The target is the bacterial ribonuclease VapC.

Target sequence: MGRAIVYLIDTNIIIYYLEGEQAAVSFLRSHRGKLAISPITWMETLSYSFSADEEHVVRTFLKEFRLIEISSFVMELSVEIRRKKKMKLPDAIIAASAVHHDLILVTRNIKDFNGTALKTLDPFAAS

Starting minibinder sequence: QEFSEEEEEELAEKFAKKLKKSGLDEDELFLFSVFLRVARKGPKNPRIRRLVLRFMKFFLTEQ

Here is the predicted structure of the unmutated complex.
Amino acid sequence: MGRAIVYLIDTNIIIYYLEGEQAAVSFLRSHRGKLAISPITWMETLSYSFSADEEHVVRTFLKEFRLIEISSFVMELSVEIRRKKKMKLPDAIIAASAVHHDLILVTRNIKDFNGTALKTLDPFAAS
Amino acid sequence: QEFSEEEEEELAEKFAKKLKKSGLDEDELFLFSVFLRVARKGPKNPRIRRLVLRFMKFFLTEQ
Repeated sequence: MGRAIVYLIDTNIIIYYLEGEQAAVSFLRSHRGKLAISPITWMETLSYSFSADEEHVVRTFLKEFRLIEISSFVMELSVEIRRKKKMKLPDAIIAASAVHHDLILVTRNIKDFNGTALKTLDPFAAS
Repeated sequence: QEFSEEEEEELAEKFAKKLKKSGLDEDELFLFSVFLRVARKGPKNPRIRRLVLRFMKFFLTEQ
């Protein structure tokens, strides 16, 4: 039913999924087709040490996510976010991507993004 | 244990049925081929086995 991209998935959620953590596994499976990642998340995920077969399987999985390009608009917003809040550049790019594209950032680090216009969701938080 | 032997058989059977009916796309074929080589018959590698089964289940979920 969901045909529009809704969720931007941060790197730690992908890693929890790859480790089999139930909250991450259930969330990503139930929202298949609505998921995006930043090139930051793509690069960070594939920077982990995998065997050749593992890497290929992970690359296949990542193809299920919409890759959100880091446009000039996202770059400019990243700069603005960093000026207002002490934040590492990768996090600022991910936050800017979510804000610019009106996506919900799925992360466990909700506090790191306080004071931004960012919508966040922690799939490990009790409902 | 994320997947019982029964669940593994169910996932493999669903992929085999899909192959028979409509075919598998390139990604599904790759996952199934890895399952047959390493998750079922090859040396036991618990990490790749878990990843493959988890992804097979993900790919069977419609949204």

All structures and binding effects here are computed; none is measured.

Seemingly, the Ile48→Tyr/Leu51→Tyr/Gln63→Ser variant has lower predicted affinity than the starting binder, the initial parent sequence. In the parent, Ile48 rests against target Asp53 and Glu54, Leu51 against target Leu18 and Glu54, and Gln63 against target Arg32. The variant cannot be placed reliably; two tyrosines may crowd the binder's third helix.

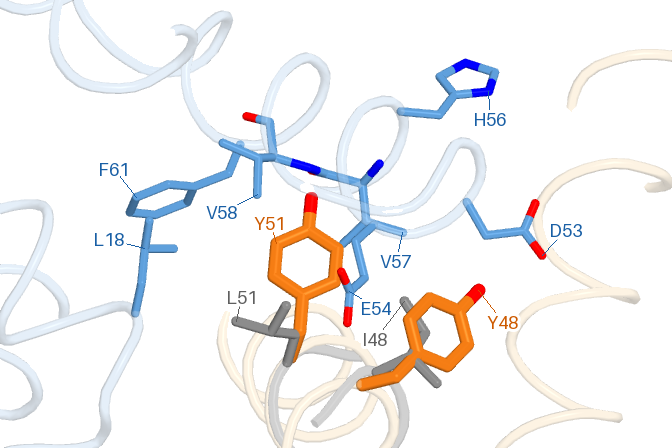
Ile48→Tyr/Leu51→Tyr overlaid on the parent pose near target Leu18, Asp53 and Glu54, with old side chains gray, new ones orange and target residues blue. The close-ups each come from a single predicted structure, whose polar contacts are dashed; some don't hold up in repeat predictions, and the text doesn't count them.

Predicted binding verdict for Phe30→Lys/Ile48→Leu/Leu51→Lys: worsened. Phe30, on the binder's second helix, normally covers target His56 and Val57. No dependable pose emerges, and putting charges at two hydrophobic contacts is a plausible cost.

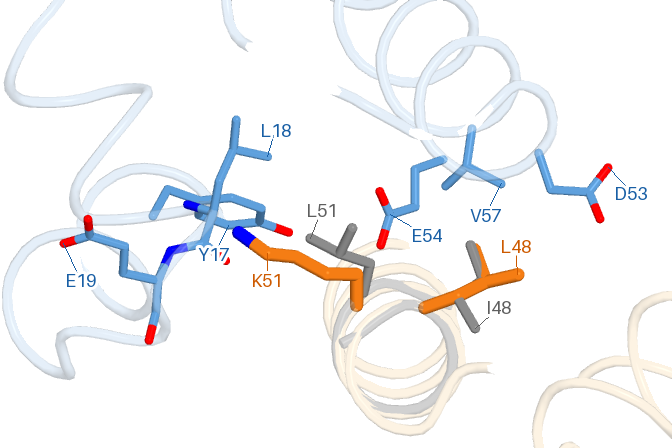
Ile48→Leu/Leu51→Lys overlaid near target Leu18, Asp53 and Glu54.

So, Leu51→Met versus the parent sequence: the variant is predicted to bind tighter, and is carried forward. Methionine keeps the contact with target Glu54 but loses target Leu18, while binder Arg54 loses a hydrogen bond to the backbone of target Tyr17. These contacts don't explain the gain.

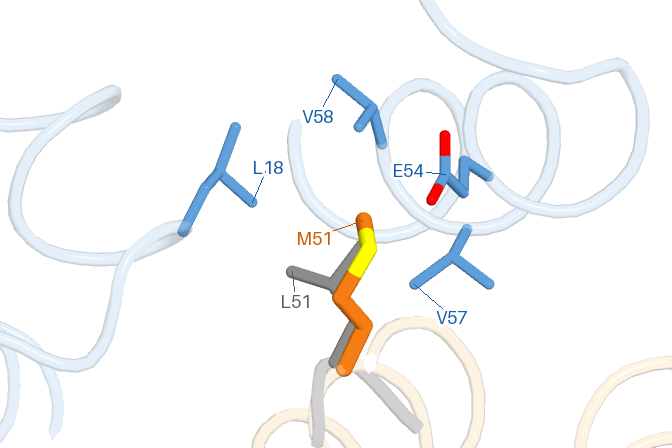
Leu51→Met beside target Leu18 and Glu54.

With Leu31→Met/Arg54→Leu, the modelled association deteriorates sharply, leaving no trustworthy pose. Binder Leu31 has no steady contact, but Arg54 lies against target Tyr17, Gly20 and Val25 and hydrogen-bonds to the backbone of target Leu18. A leucine side chain cannot supply that bond.

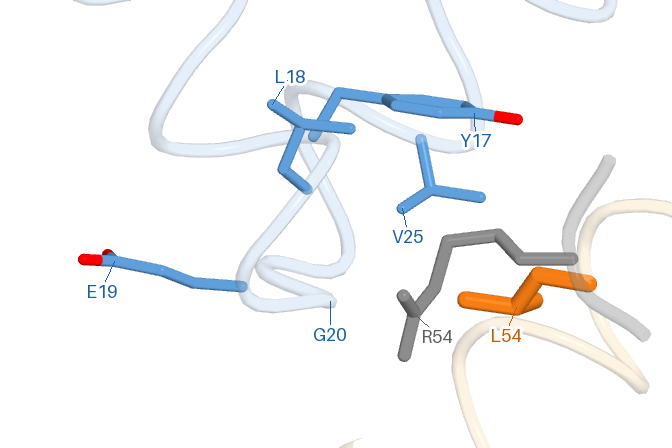
Arg54→Leu overlaid near target Tyr17, Leu18 and Gly20.

The Met51→Val/Arg54→Leu variant's predicted engagement fades badly, and its placement is uncertain. Valine has less reach toward target Glu54, though the arginine loss shared with the previous variant is the common suspect.

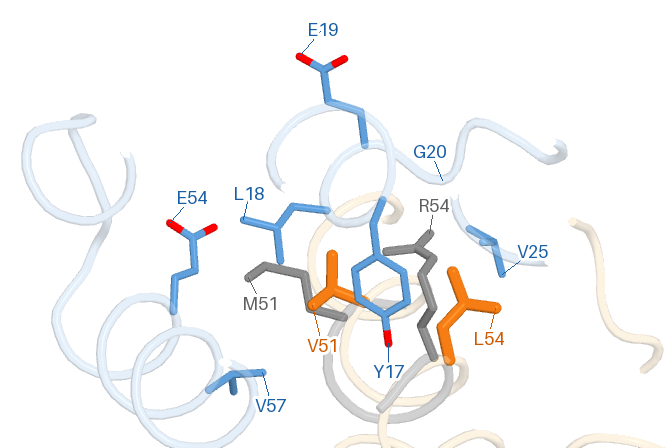
Met51→Val/Arg54→Leu overlaid near target Tyr17, Leu18 and Glu54.

If the binder takes on Phe30→Lys/Arg37→Lys/Met51→Leu, its engagement is expected to be severely impaired. The edits touch Phe30's packing against target Asp53 and His56, Arg37's salt bridge to target Asp53, and the recently gained methionine. No clear pose results, and the blame cannot be divided.

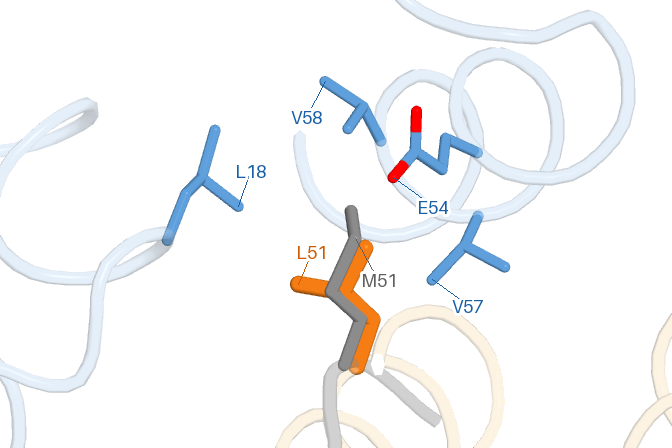
Met51→Leu beside target Leu18 and Glu54.

Phe30→Lys alone seemingly leaves predicted affinity far lower than the parent sequence's, with no convincing pose. In this background, the ring's packing against target Asp53 and His56 appears hard to spare, even for a positive charge near an aspartate.

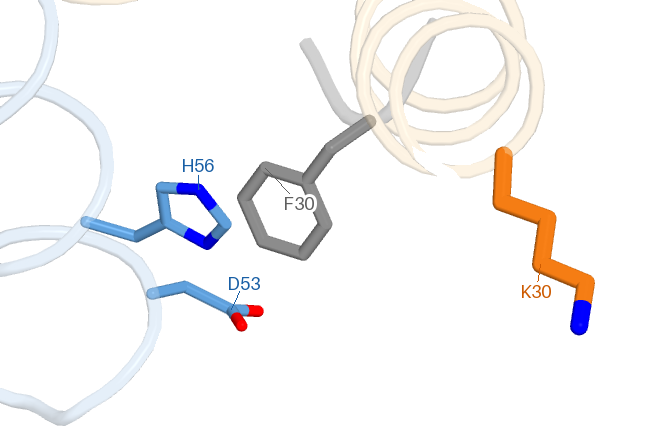
Phe30→Lys overlaid near target Asp53 and His56.

Computed binding verdict for Ile48→Phe: much worsened. The variant has no reliable placement. As in the earlier tyrosine variant, a ring may be too bulky for the space isoleucine fills against target Asp53 and Glu54.

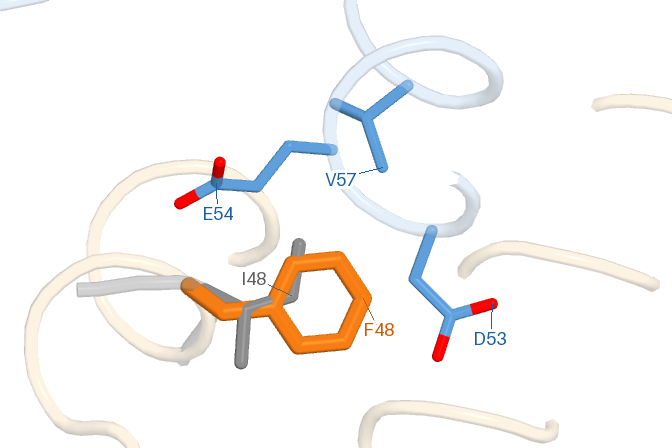
Ile48→Phe beside target Asp53, Glu54 and Val57.

So, Leu31→Gly versus the parent sequence: predicted binding is far weaker, with no settled pose. The leucine has no steady target contact to lose, so glycine may instead destabilize the binder's second helix.

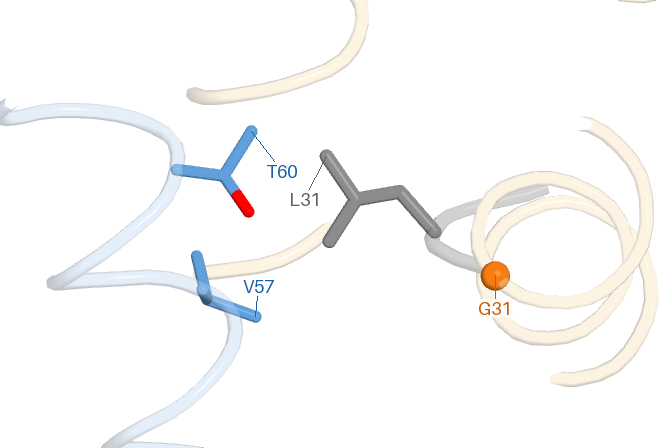
Leu31→Gly overlaid near target Val57 and Thr60.

With Asp27→Gln/Val52→Tyr, the computed association deteriorates greatly and the pose becomes uncertain. Binder Asp27 hydrogen-bonds to target His56, touches target Thr60 and pairs with target Lys63, whereas Val52 only grazes target Val57. Losing the salt bridge could be responsible, but the edits aren't separated.

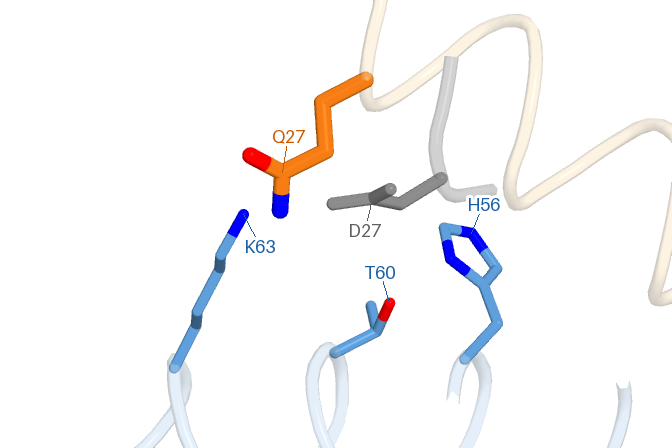
Asp27→Gln beside target His56, Thr60 and Lys63.

The Arg54→Lys variant's predicted engagement fades steeply, with no credible pose. Charge is retained, so the target backbone around Tyr17 and Leu18 probably needs the reach and hydrogen-bonding geometry of arginine's flat guanidinium group.

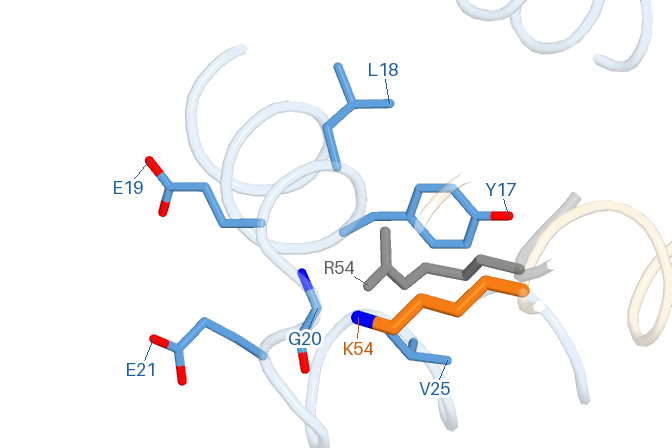
Arg54→Lys overlaid near target Tyr17, Leu18 and Gly20.

If the binder takes on Glu28→Tyr/Phe30→Lys, its engagement is expected to be greatly enhanced, and both edits join the parent sequence. Glu28 has no steady contact, but Tyr28 leans on target Thr60 and hydrogen-bonds to target Glu64. Lys30 retains only target His56, and binder Asp25 gains a salt bridge to target Lys63. Since Phe30→Lys alone fares badly, the tyrosine makes the difference, perhaps by adding contact while removing a negative charge near target Glu64.

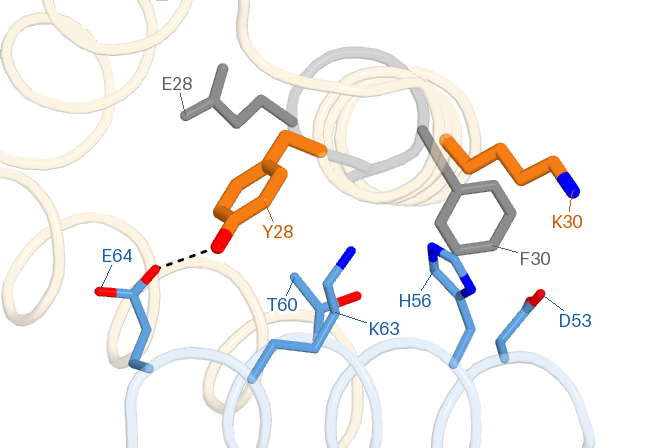
Glu28→Tyr/Phe30→Lys beside target His56, Thr60 and Glu64.

Seemingly, reverting with Met51→Leu makes predicted affinity far lower than the new parent's. Methionine now lies against target Glu54 and Val57. Branched leucine may fit this arrangement less easily, though there is no firm pose to check.

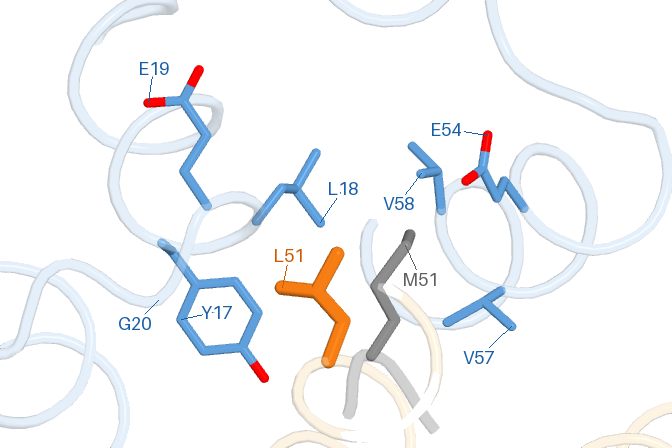
Met51→Leu overlaid near target Leu18, Glu54 and Val57.

Predicted binding verdict for Val34→Leu/Met51→Leu/Phe55→Val: worsened. Binder position 34 still meets target Asp53, and Leu51 adds target Leu18. Val55 keeps target Phe61 but trades target Thr60 and Glu64 for Val57. The drop is milder than with Met51→Leu alone, suggesting that the accompanying edits help accommodate leucine.

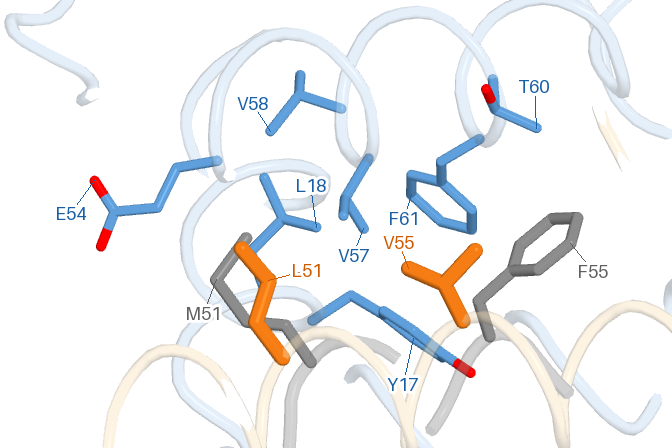
Met51→Leu/Phe55→Val beside target Leu18, Val57 and Phe61.

So, Asp25→Thr/Asp27→Asn/Phe55→Tyr versus the parent sequence: modelled binding is far weaker. Tyr55 keeps the ring's contacts and adds a hydrogen bond to target Glu64, but both aspartates' salt bridges to target Lys63 disappear. Leaving that lysine without an acidic partner is a likely cost.

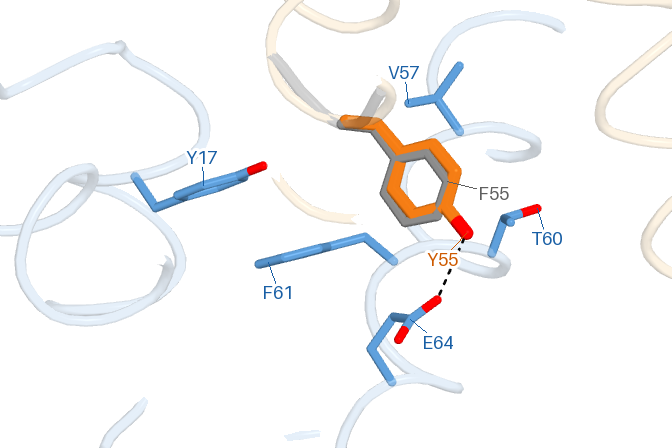
Phe55→Tyr beside target Thr60, Phe61 and Glu64.

With Val52→Tyr/Phe55→Val/Phe59→Ile, the predicted association improves, and all three edits are kept. Where Val52 only brushes target Val57, Tyr52 spreads over target Asp53, His56 and Val57 and hydrogen-bonds to that aspartate's backbone. Val55 sits against target Val57 and Phe61, while Ile59 preserves the contacts with target Arg32 and Glu64. Binder Met51 also reaches target Leu18, although binder Asp25 loses its salt bridge. The smaller residue at 55 may complement the larger one at 52, but no edit can be credited alone.

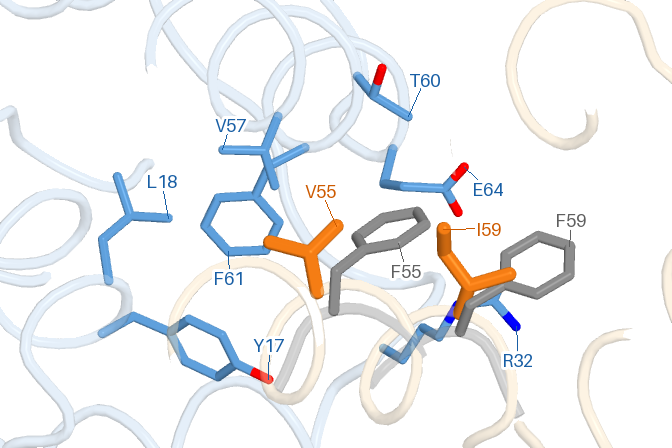
Phe55→Val/Phe59→Ile beside target Arg32, Val57, Phe61 and Glu64.

The Gln1→Glu/Met51→Leu/Tyr52→Ala variant's predicted engagement remains about steady, so the parent sequence stays. Ala52 gives up nearly all the tyrosine's contacts, and Leu51 matches methionine's. Glu1, at a previously unengaged position, meets target Gly20 and forms a salt bridge with target Arg29. Gains may offset losses, or the tyrosine may matter less than its contacts suggest.

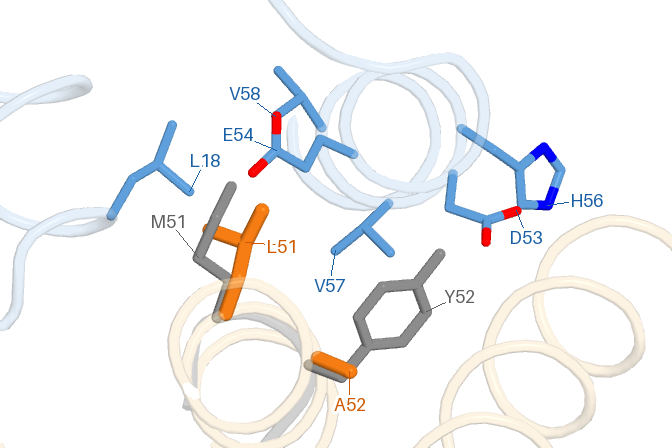
Met51→Leu/Tyr52→Ala beside target Leu18, Asp53 and Val57.

If the binder takes on Met51→Leu alone, its engagement is expected to be roughly preserved, and the edit isn't adopted. Either side chain touches target Leu18, Glu54 and Val57. The earlier preference for methionine thus seems to depend on its surroundings, possibly the bulky binder Phe55.

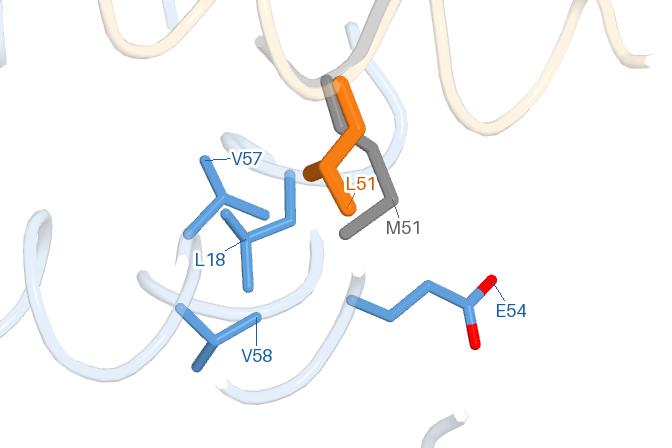
Met51→Leu beside target Leu18, Glu54 and Val57.

The best design carries Glu28→Tyr/Phe30→Lys/Leu51→Met/Val52→Tyr/Phe55→Val/Phe59→Ile. It has a confidently modelled interface and is predicted to bind far better than the start.

Final sequence: QEFSEEEEEELAEKFAKKLKKSGLDEDYLKLFSVFLRVARKGPKNPRIRRMYLRVMKFILTEQ

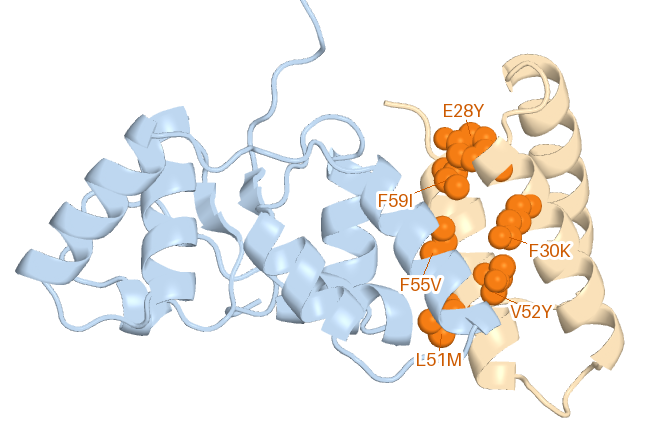
The final complex, with the target pale blue, the binder pale orange and side chains changed from the start as orange spheres.

Against VapC, the predictions favor a binder whose second and third helices cover the target helix from Asp53 to Glu64. The clearest preferences are arginine at binder position 54, facing the backbone of target Tyr17 and Leu18, and tyrosine at 28, reaching target Glu64. An acid at binder position 27 for target Lys63 also looks useful, on evidence from combined edits.

Between these polar anchors, the models favor aliphatic binder residues: Leu31, Ile48 and Met51, with leucine matching methionine only after positions 52, 55 and 59 change. Tyr52, Val55 and Ile59 are supported as a set. Binder Arg37 and Arg47 pair with target Asp53 and Glu54, and binder Phe58 nestles among target Tyr17, Leu28 and Phe61, though none is tested alone.

The predictions argue against replacing Arg54 even with lysine, putting a ring at 48 or glycine at 31, neutralizing the acids facing target Lys63, and introducing Lys30 without Tyr28.